The target is the transcriptional regulator CtsR from Tissierellia, possibly just one domain of it: MSRSKLSNIIEEFLQDMMSETHDGMIEIQRNVLAEHFDCSPSQINYVLSTRFTPYKGYYIESRRGGGGYIRIIKVTVDEQEEDYRKILMDAVGNSITKDKGRHIVEGLVEEDIISTREARLIMSAIGDRSLSQVGEIDKNTIRASILQNILLIVLEQEG
The starting binder, a minibinder of 85 residues, is: SRAEEIAVRLAIKLVRLERDIKYRIPENPGNAKIELETFNQLMDVYFAIKEYLDPDSESFRTLLREVLRLIREFFRVIIEIARRQ

Folding the sequences together gives this model.
Amino acid sequence: MSRSKLSNIIEEFLQDMMSETHDGMIEIQRNVLAEHFDCSPSQINYVLSTRFTPYKGYYIESRRGGGGYIRIIKVTVDEQEEDYRKILMDAVGNSITKDKGRHIVEGLVEEDIISTREARLIMSAIGDRSLSQVGEIDKNTIRASILQNILLIVLEQEG
Amino acid sequence: SRAEEIAVRLAIKLVRLERDIKYRIPENPGNAKIELETFNQLMDVYFAIKEYLDPDSESFRTLLREVLRLIREFFRVIIEIARRQ
């Protein structure tokens, strides 16, 4: 089997392993792979260094315990989405006016994050009429609580 | 059909391989021959899924997920055994 074809097979196998893990991490023994594929450990190292690079979101650790093994970790772009989630959650805060809540909801529609119908439902739920029975709790505090819980659902991207 | 018969055969192999990972390997700690035989058979199942089953079928998806889970468990077990030695 050619070196190029073997590297692709090893890469596909390792990517399949990565895609089926829930925590984005796998552990393997280089020598077990090398024996199976009838190749040198250098061929495994070549695949790791060229196909599983940091700029593709991979981090490779070599560990001595457990007979010597490699840990492959996938760091995803979801960290960037988490940053804007914090910005939005902080903008809602623990108290928000109807007008500020509306501006956030309108922005979500403008960027196609939610539909116009979803926006109408949200604005109805956080509106003054829906909150008219709040006697001892500030409407703005309850509005913020409701909107924060909605945002947790709307901004969720993980499986 | 032929694909269904292959899928059943592969499922039966995975039952045996799961037992090997759970019992045979820990009962023979550090035995490189048994470890390699087990890994080779797991990889044979993995490649057979890719070669013989329809990628759009439920059998493909289910068996691929299961063999990859067992390969992860295989490495977890042999690494843990080596750590204890």

CtsR is best known as a repressor of bacterial stress-response genes. No laboratory measurement enters this account: the structures and the binding outcomes are all computed.

The site on the target combines greasy and acidic features. Its helices offer Ile9, Phe13, Met17, Val32, Leu33 and Phe37, along with the acids Glu12, Asp16 and Glu35 and the ring of His36. Strand residues Ile26, Glu27, Ile28 and Tyr69 add to the surface, as do loop residues such as Glu20, Thr21, Gln29 and Gly66. The binder meets all this with its helices 2 and 3. On helix 2, Phe39, Met43 and Phe47 supply nonpolar bulk, Tyr46 packs on Phe13 and hydrogen-bonds to Asp16, and Lys50 forms salt bridges with Glu12 and Asp16. On helix 3, Leu68, Ile71, Phe75 and Ile79 do most of the packing. Helix 1 makes no steady contact with the target.

Start with Met43 on the binder's helix 2, which packs against the target's Phe13 and His36. Is Met43→His deleterious to binding of the target? Yes, the prediction is plainly deleterious. The variant's own contacts can't be read, because its pose isn't predicted with confidence. A likely reason is that histidine is more polar than methionine and suits the greasy face of Phe13 less well. The parent remains the starting design.

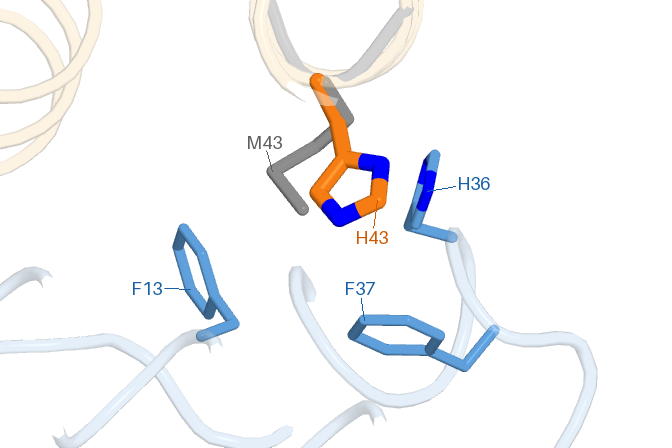
Met43→His, with the old side chain in gray, the new one in orange and the target's Phe13, His36 and Phe37 in blue, the variant being laid onto the earlier design's pose. These views use one predicted model apiece and draw its polar contacts as dashes; the description keeps to bonds found in a majority of the models.

Ile78 sits on helix 3 and packs on the target's Gln29. After Ile78→Val, does the binder bind the target more or less avidly? Apparently neither; predicted binding looks about the same. The new contacts are again too uncertain to describe, but valine is only slightly smaller than isoleucine and just as nonpolar, which probably explains the small effect. The parent is unchanged.

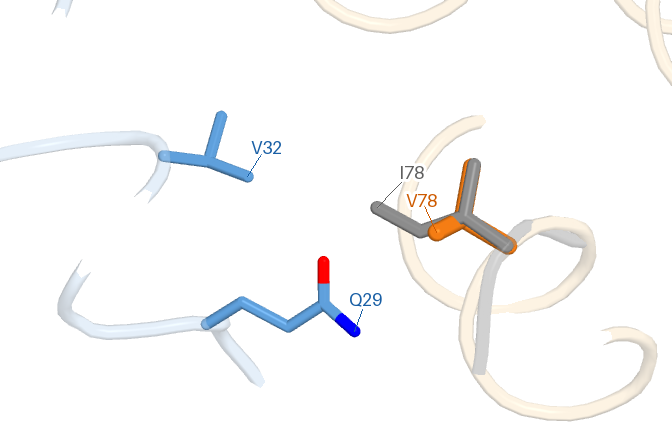
Ile78→Val, shown with the target's Gln29 and Val32.

Now two substitutions on helix 2 arrive together. Leu36 packs on the target's Glu35, and Asn40 hydrogen-bonds to the target's His36. Is it true that Leu36→Met plus Asn40→His would leave binding to the target unaffected? No, binding is predicted to rise, and plainly. Met36 reaches Val32 as well as Glu35, while His40 keeps the hydrogen bond to His36 and also packs against it. The added contact, part of it between two aromatic rings, may be the reason, though the pair can't be credited separately. Both substitutions are carried forward, so the parent now has Met36 and His40.

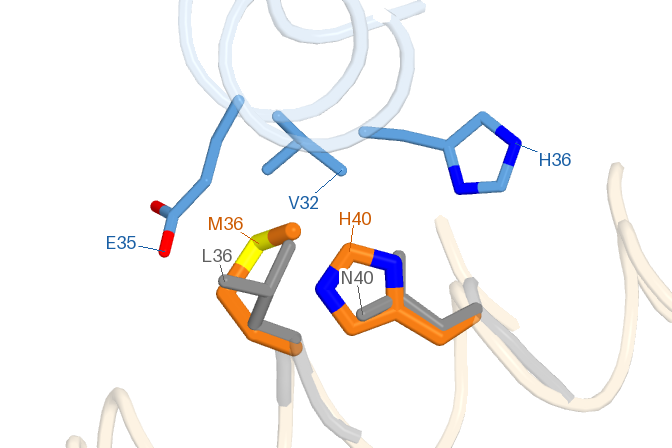
Leu36→Met and Asn40→His, shown with the target's Val32, Glu35 and His36.

In this parent, Arg72 on helix 3 packs on the target's Met17 and hydrogen-bonds to the backbone of Glu20, while Ala82, further along the same helix, packs on Gly66. Arg72→Phe with Ala82→Tyr: keep or toss, binding-wise? Toss; predicted binding worsens by a large margin. No reliable pose shows what the new side chains touch. Phenylalanine can't replace arginine's charge or its side-chain hydrogen bond, which may contribute, but the bulkier Tyr82 could be equally at fault. The parent stays.

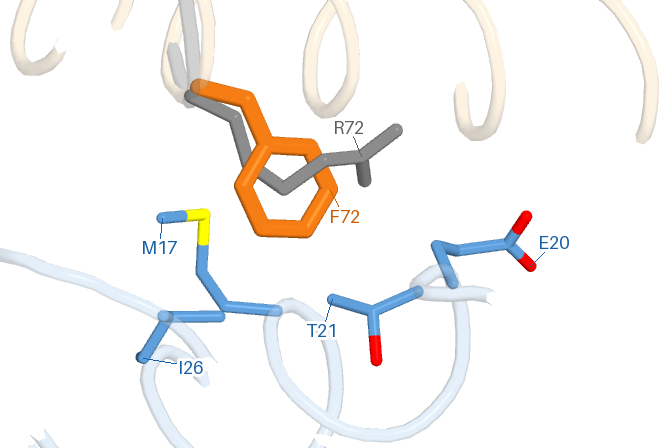
Arg72→Phe, laid onto the earlier design's pose, with the target's Met17, Glu20, Thr21 and Ile26.

Arg84, near the end of helix 3, has no steady contact with the target. Suppose you need a binder at least as good as the parent. Does the Arg84→Glu variant clear that bar? Yes, it roughly matches the parent by prediction. Glu84 touches nothing on the target either, so even a full reversal of charge has no nearby partner to upset. A match is not a gain, and the parent is kept as it was.

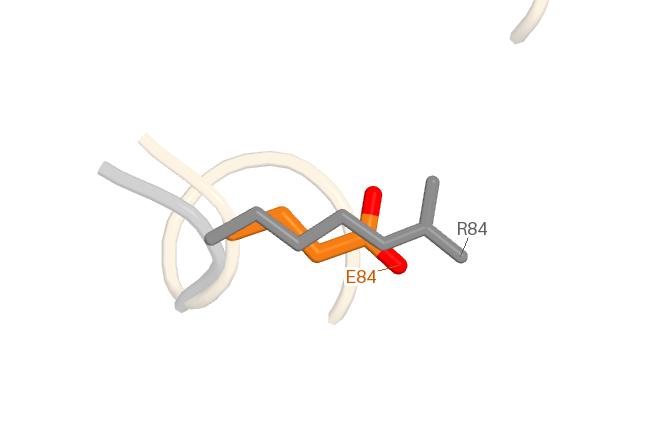
Arg84→Glu, with no target residue close enough to be drawn.

Glu58 lies near the beginning of helix 3 and is also clear of the target. If we swap in the Glu58→Pro variant, does the binder hold onto the target any differently? Yes, it is predicted to lose hold, and plainly. The new pose is too uncertain to interpret. Since the old residue made no contact, any cause is probably indirect; proline lacks the backbone N–H of other residues and may strain the helix. The parent stands.

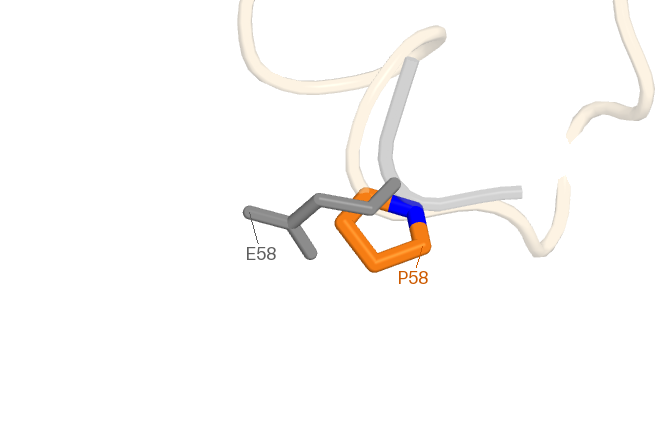
Glu58→Pro, with no target residue close enough to be drawn.

Helix 1 gets its turn at Val8, which makes no steady contact with the target. Is Val8→Glu deleterious to binding? No; it is predicted to be advantageous, and by a large margin. Glu8 doesn't touch the target either. What changes is Arg72 on helix 3, which now hydrogen-bonds to the backbone of the target's Met17 and packs on Ile26. The benefit therefore looks indirect, and the contacts don't show how a charge on helix 1 brings it about. Glu8 is carried forward, joining Met36 and His40 in the parent.

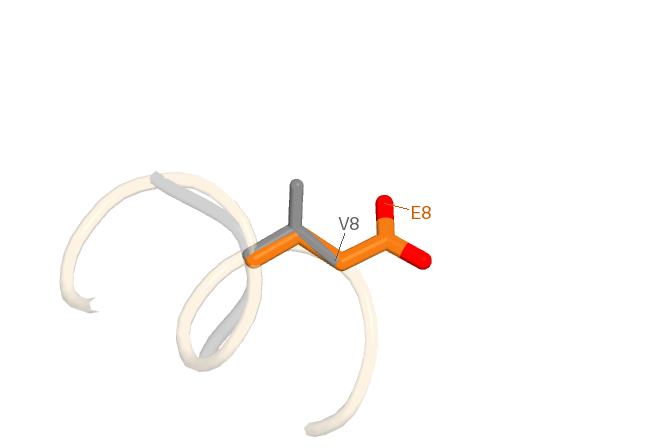
Val8→Glu, with no target residue close enough to be drawn.

Phe39 on helix 2 packs on the target's Val32, Leu33 and His36, and Arg83 on helix 3 makes only light contact with Gly66 and Tyr69. After Phe39→Ile and Arg83→Lys together, does the binder bind the target more or less avidly? Much less avidly, the prediction says. The binder shifts on the target, and Ile39 keeps only Val32. Lys83 packs on Gly66 and Tyr69, and Phe75 picks up Leu33, yet neither makes up the difference. Losing the large aromatic ring is a plausible cause, though the two substitutions aren't separated. The parent is unchanged.

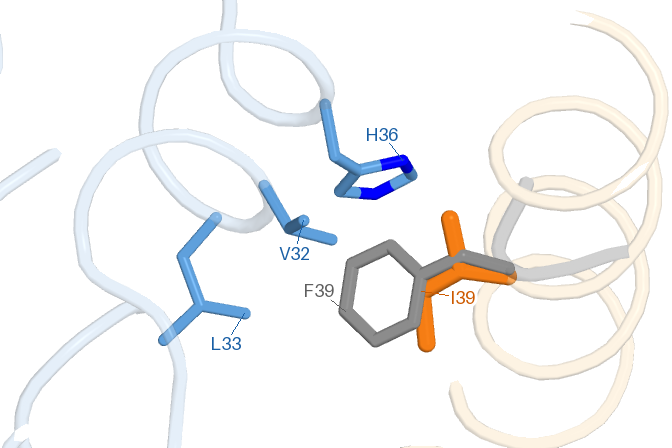
Phe39→Ile, shown with the target's Val32, Leu33 and His36.

Arg84→Glu comes back, this time on the parent that carries Glu8. Arg84 still has no steady contact with the target. Is it true that the substitution would leave binding unaffected? No, binding is predicted to drop, and by a large margin. Glu84 makes no contact, and nothing at the interface accounts for the fall. The same substitution was close to neutral in the earlier parent, so its effect appears to depend on the rest of the binder. The parent keeps Arg84.

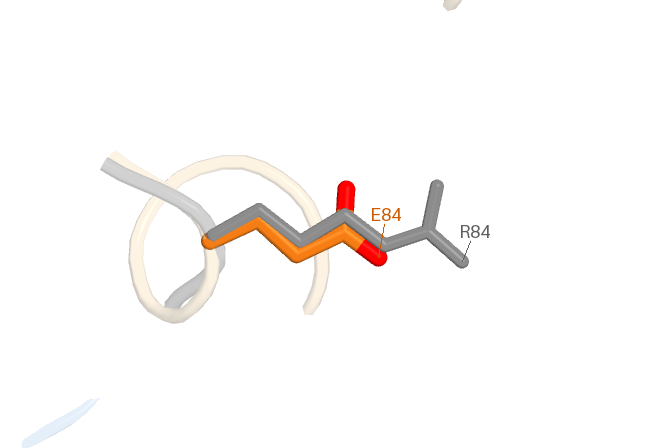
Arg84→Glu in the parent carrying Glu8, with no target residue close enough to be drawn.

Next, Ala32 on helix 2 and Glu58 on helix 3, neither of them in steady contact with the target. Ala32→Ser with Glu58→Pro: keep or toss? Toss; predicted binding worsens greatly. The new residues don't touch the target, but the pose shifts: Arg65 now packs on Glu20, and Arg72 loses its hydrogen bond to the backbone of Met17. That lost bond may be part of the cost. Proline at 58 also did poorly alone in an earlier parent, but the share due to Ser32 is unknown. The parent stays.

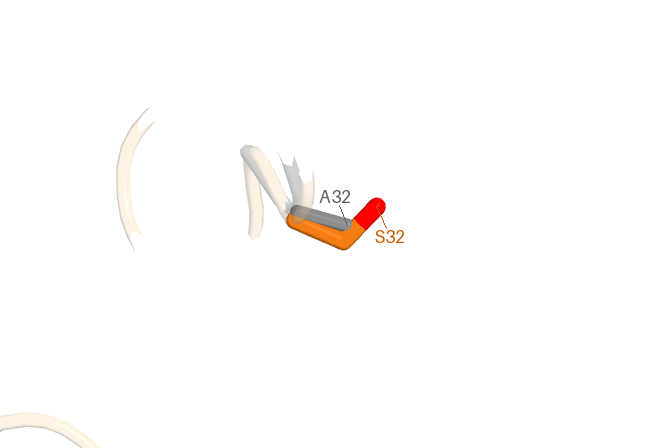
Ala32→Ser, with the old binder laid onto the new pose and no target residue close enough to be drawn.

Ala32→Ser appears again, now beside Thr38→Ile, also on helix 2 and also without steady target contact. You need a binder at least as good as the parent; does this variant clear that bar? No, it is predicted to fall plainly short. Neither Ser32 nor Ile38 gains a contact, and the interface offers no explanation, nor any way to divide the blame. The parent is retained.

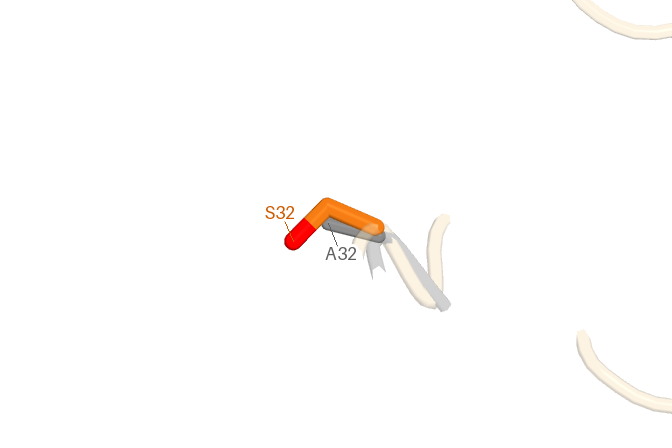
Ala32→Ser in the variant that also carries Thr38→Ile, with no target residue close enough to be drawn.

Ala82 on helix 3 packs on the target's Gly66. If we swap in the Ala82→Gln variant, does the binder hold onto the target any differently? Yes, it plainly loses hold in the prediction. Gln82 hydrogen-bonds to Gln29 in place of the packing on Gly66, and Arg65 gains packing on Glu20, but Arg72 gives up its hydrogen bond to the backbone of Met17. The longer, polar side chain seems to win one bond at the expense of a better arrangement. The parent keeps Ala82.

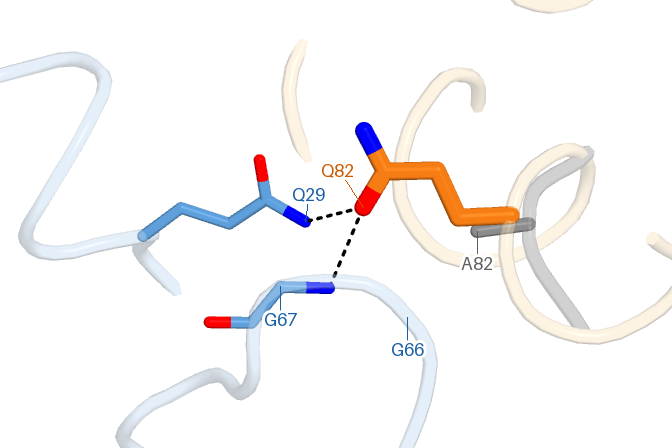
Ala82→Gln, shown with the target's Gln29, Gly66 and Gly67.

Arg2 on helix 1 and Thr38 on helix 2 both lie away from the target. Is Arg2→Glu plus Thr38→Ile deleterious to binding? Yes, plainly deleterious by prediction. Neither new residue reaches the target, but Arg72 again loses its hydrogen bond to the backbone of Met17, which may account for some of the drop. Which substitution disturbs it can't be told. The parent is unchanged.

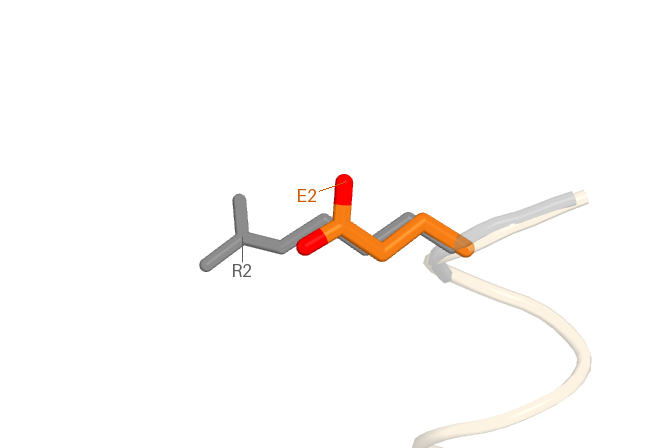
Arg2→Glu, with no target residue close enough to be drawn.

Ile71 on helix 3 packs on the target's Phe13 and Met17. After Ile71→Thr, does the binder bind more or less avidly? Far less avidly, it is predicted. Thr71 still packs on the same two residues, while Met43 on helix 2 loses its packing on Phe37. Threonine is smaller and more polar than isoleucine, so it probably makes a poorer partner for this greasy pair. The parent keeps Ile71.

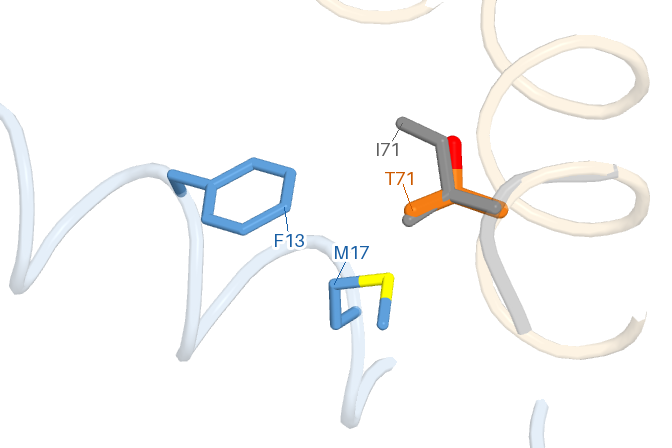
Ile71→Thr, shown with the target's Phe13 and Met17.

Phe75, also on helix 3, packs on the target's Met17, Glu27, Ile28, Gln29 and Val32. Is it true that Phe75→Tyr would leave binding unaffected? No, binding is predicted to drop plainly. Tyr75 packs on all five of the same residues, and Phe74 even gains Val32. The likely difference is the added hydroxyl, a polar group in largely nonpolar surroundings. The parent keeps Phe75.

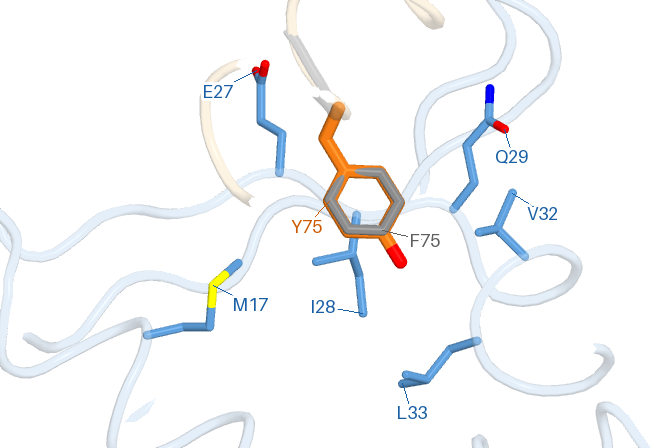
Phe75→Tyr, shown with the target's Met17, Glu27, Ile28, Gln29, Val32 and Leu33.

Leu64 and Arg84, both on helix 3, have no steady contact with the target. Leu64→Met with Arg84→Glu: keep or toss? Toss; predicted binding falls by a large margin. Neither new residue touches the target, and Arg72 loses its hydrogen bond to the backbone of Met17. Arg84→Glu alone already brings a large drop in this parent, so the result says little about Met64. The parent stays.

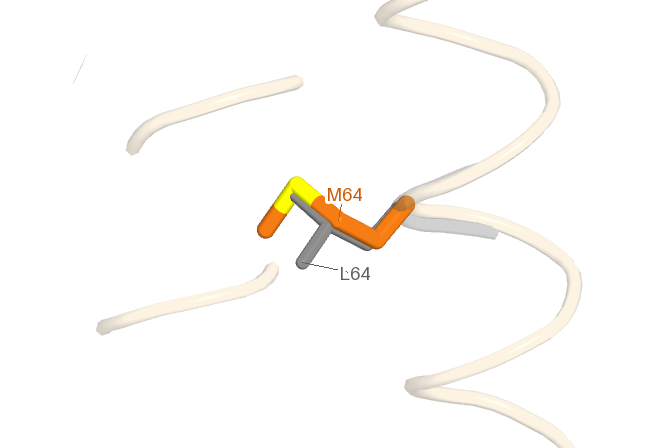
Leu64→Met, with no target residue close enough to be drawn.

Lys50 on helix 2 forms salt bridges with the target's Glu12 and Asp16, while Arg83 on helix 3 only lightly meets Gly66 and Tyr69. Does the variant with Lys50→Asn and Arg83→Lys at least equal the parent? No, it is predicted to fall far short. The binder adopts a different pose, in which Asn50 just grazes Asp23 and Lys83 has no steady contact. Removing a positive charge that faces two acids is a likely contributor, though Arg83→Lys came along with it. The parent is kept.

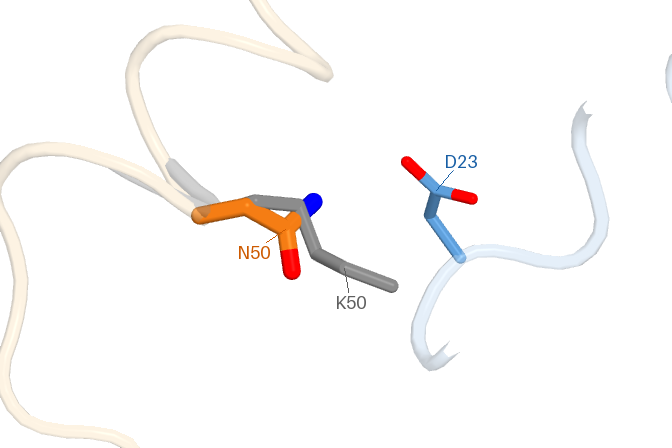
Lys50→Asn, with the old binder laid onto the new pose and the target's Asp23 shown.

The best design overall is therefore the parent carrying Val8→Glu, Leu36→Met and Asn40→His, predicted to bind far better than the starting design: SRAEEIAERLAIKLVRLERDIKYRIPENPGNAKIEMETFHQLMDVYFAIKEYLDPDSESFRTLLREVLRLIREFFRVIIEIARRQ

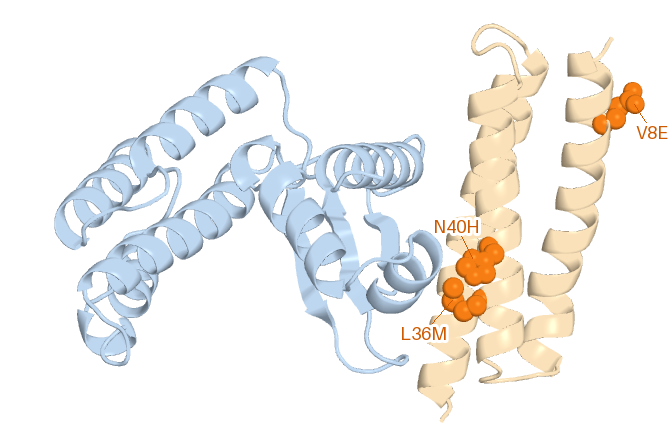
The whole final complex, with the target in pale blue, the binder in pale orange and the side chains that differ from the start as orange spheres.

What does this target want from a binder? The predictions favor nonpolar side chains against its greasy surface. Ile71 and Phe75 are the clearest cases, since a more polar replacement at either one lowers predicted binding even with its own contacts kept. Met43 belongs with them, and probably Phe39, whose ring was only replaced alongside another change. Position 78 accepts valine as readily as isoleucine, at least in the starting design.

Polar and charged groups pay off where they have a partner. Lys50 faces Glu12 and Asp16, and a positive charge looks worth keeping there, though its loss was never tested alone. At position 72, arginine can reach the backbone of Met17. Several weaker variants lose that bond, but others weaken with it intact, so it is only part of the story. Near His36, methionine at 36 and histidine at 40 are favored as a pair. Beside Gly66, small Ala82 is preferred to glutamine, and tyrosine did badly there in company with another change.

Finally, residues that never touch the target still matter. Glutamate at position 8 brings a large predicted gain, proline at 58 is best avoided, and Arg84 is best kept once Glu8 is present. The contacts don't explain these effects, so such positions need testing in the current parent, not assuming from an earlier one.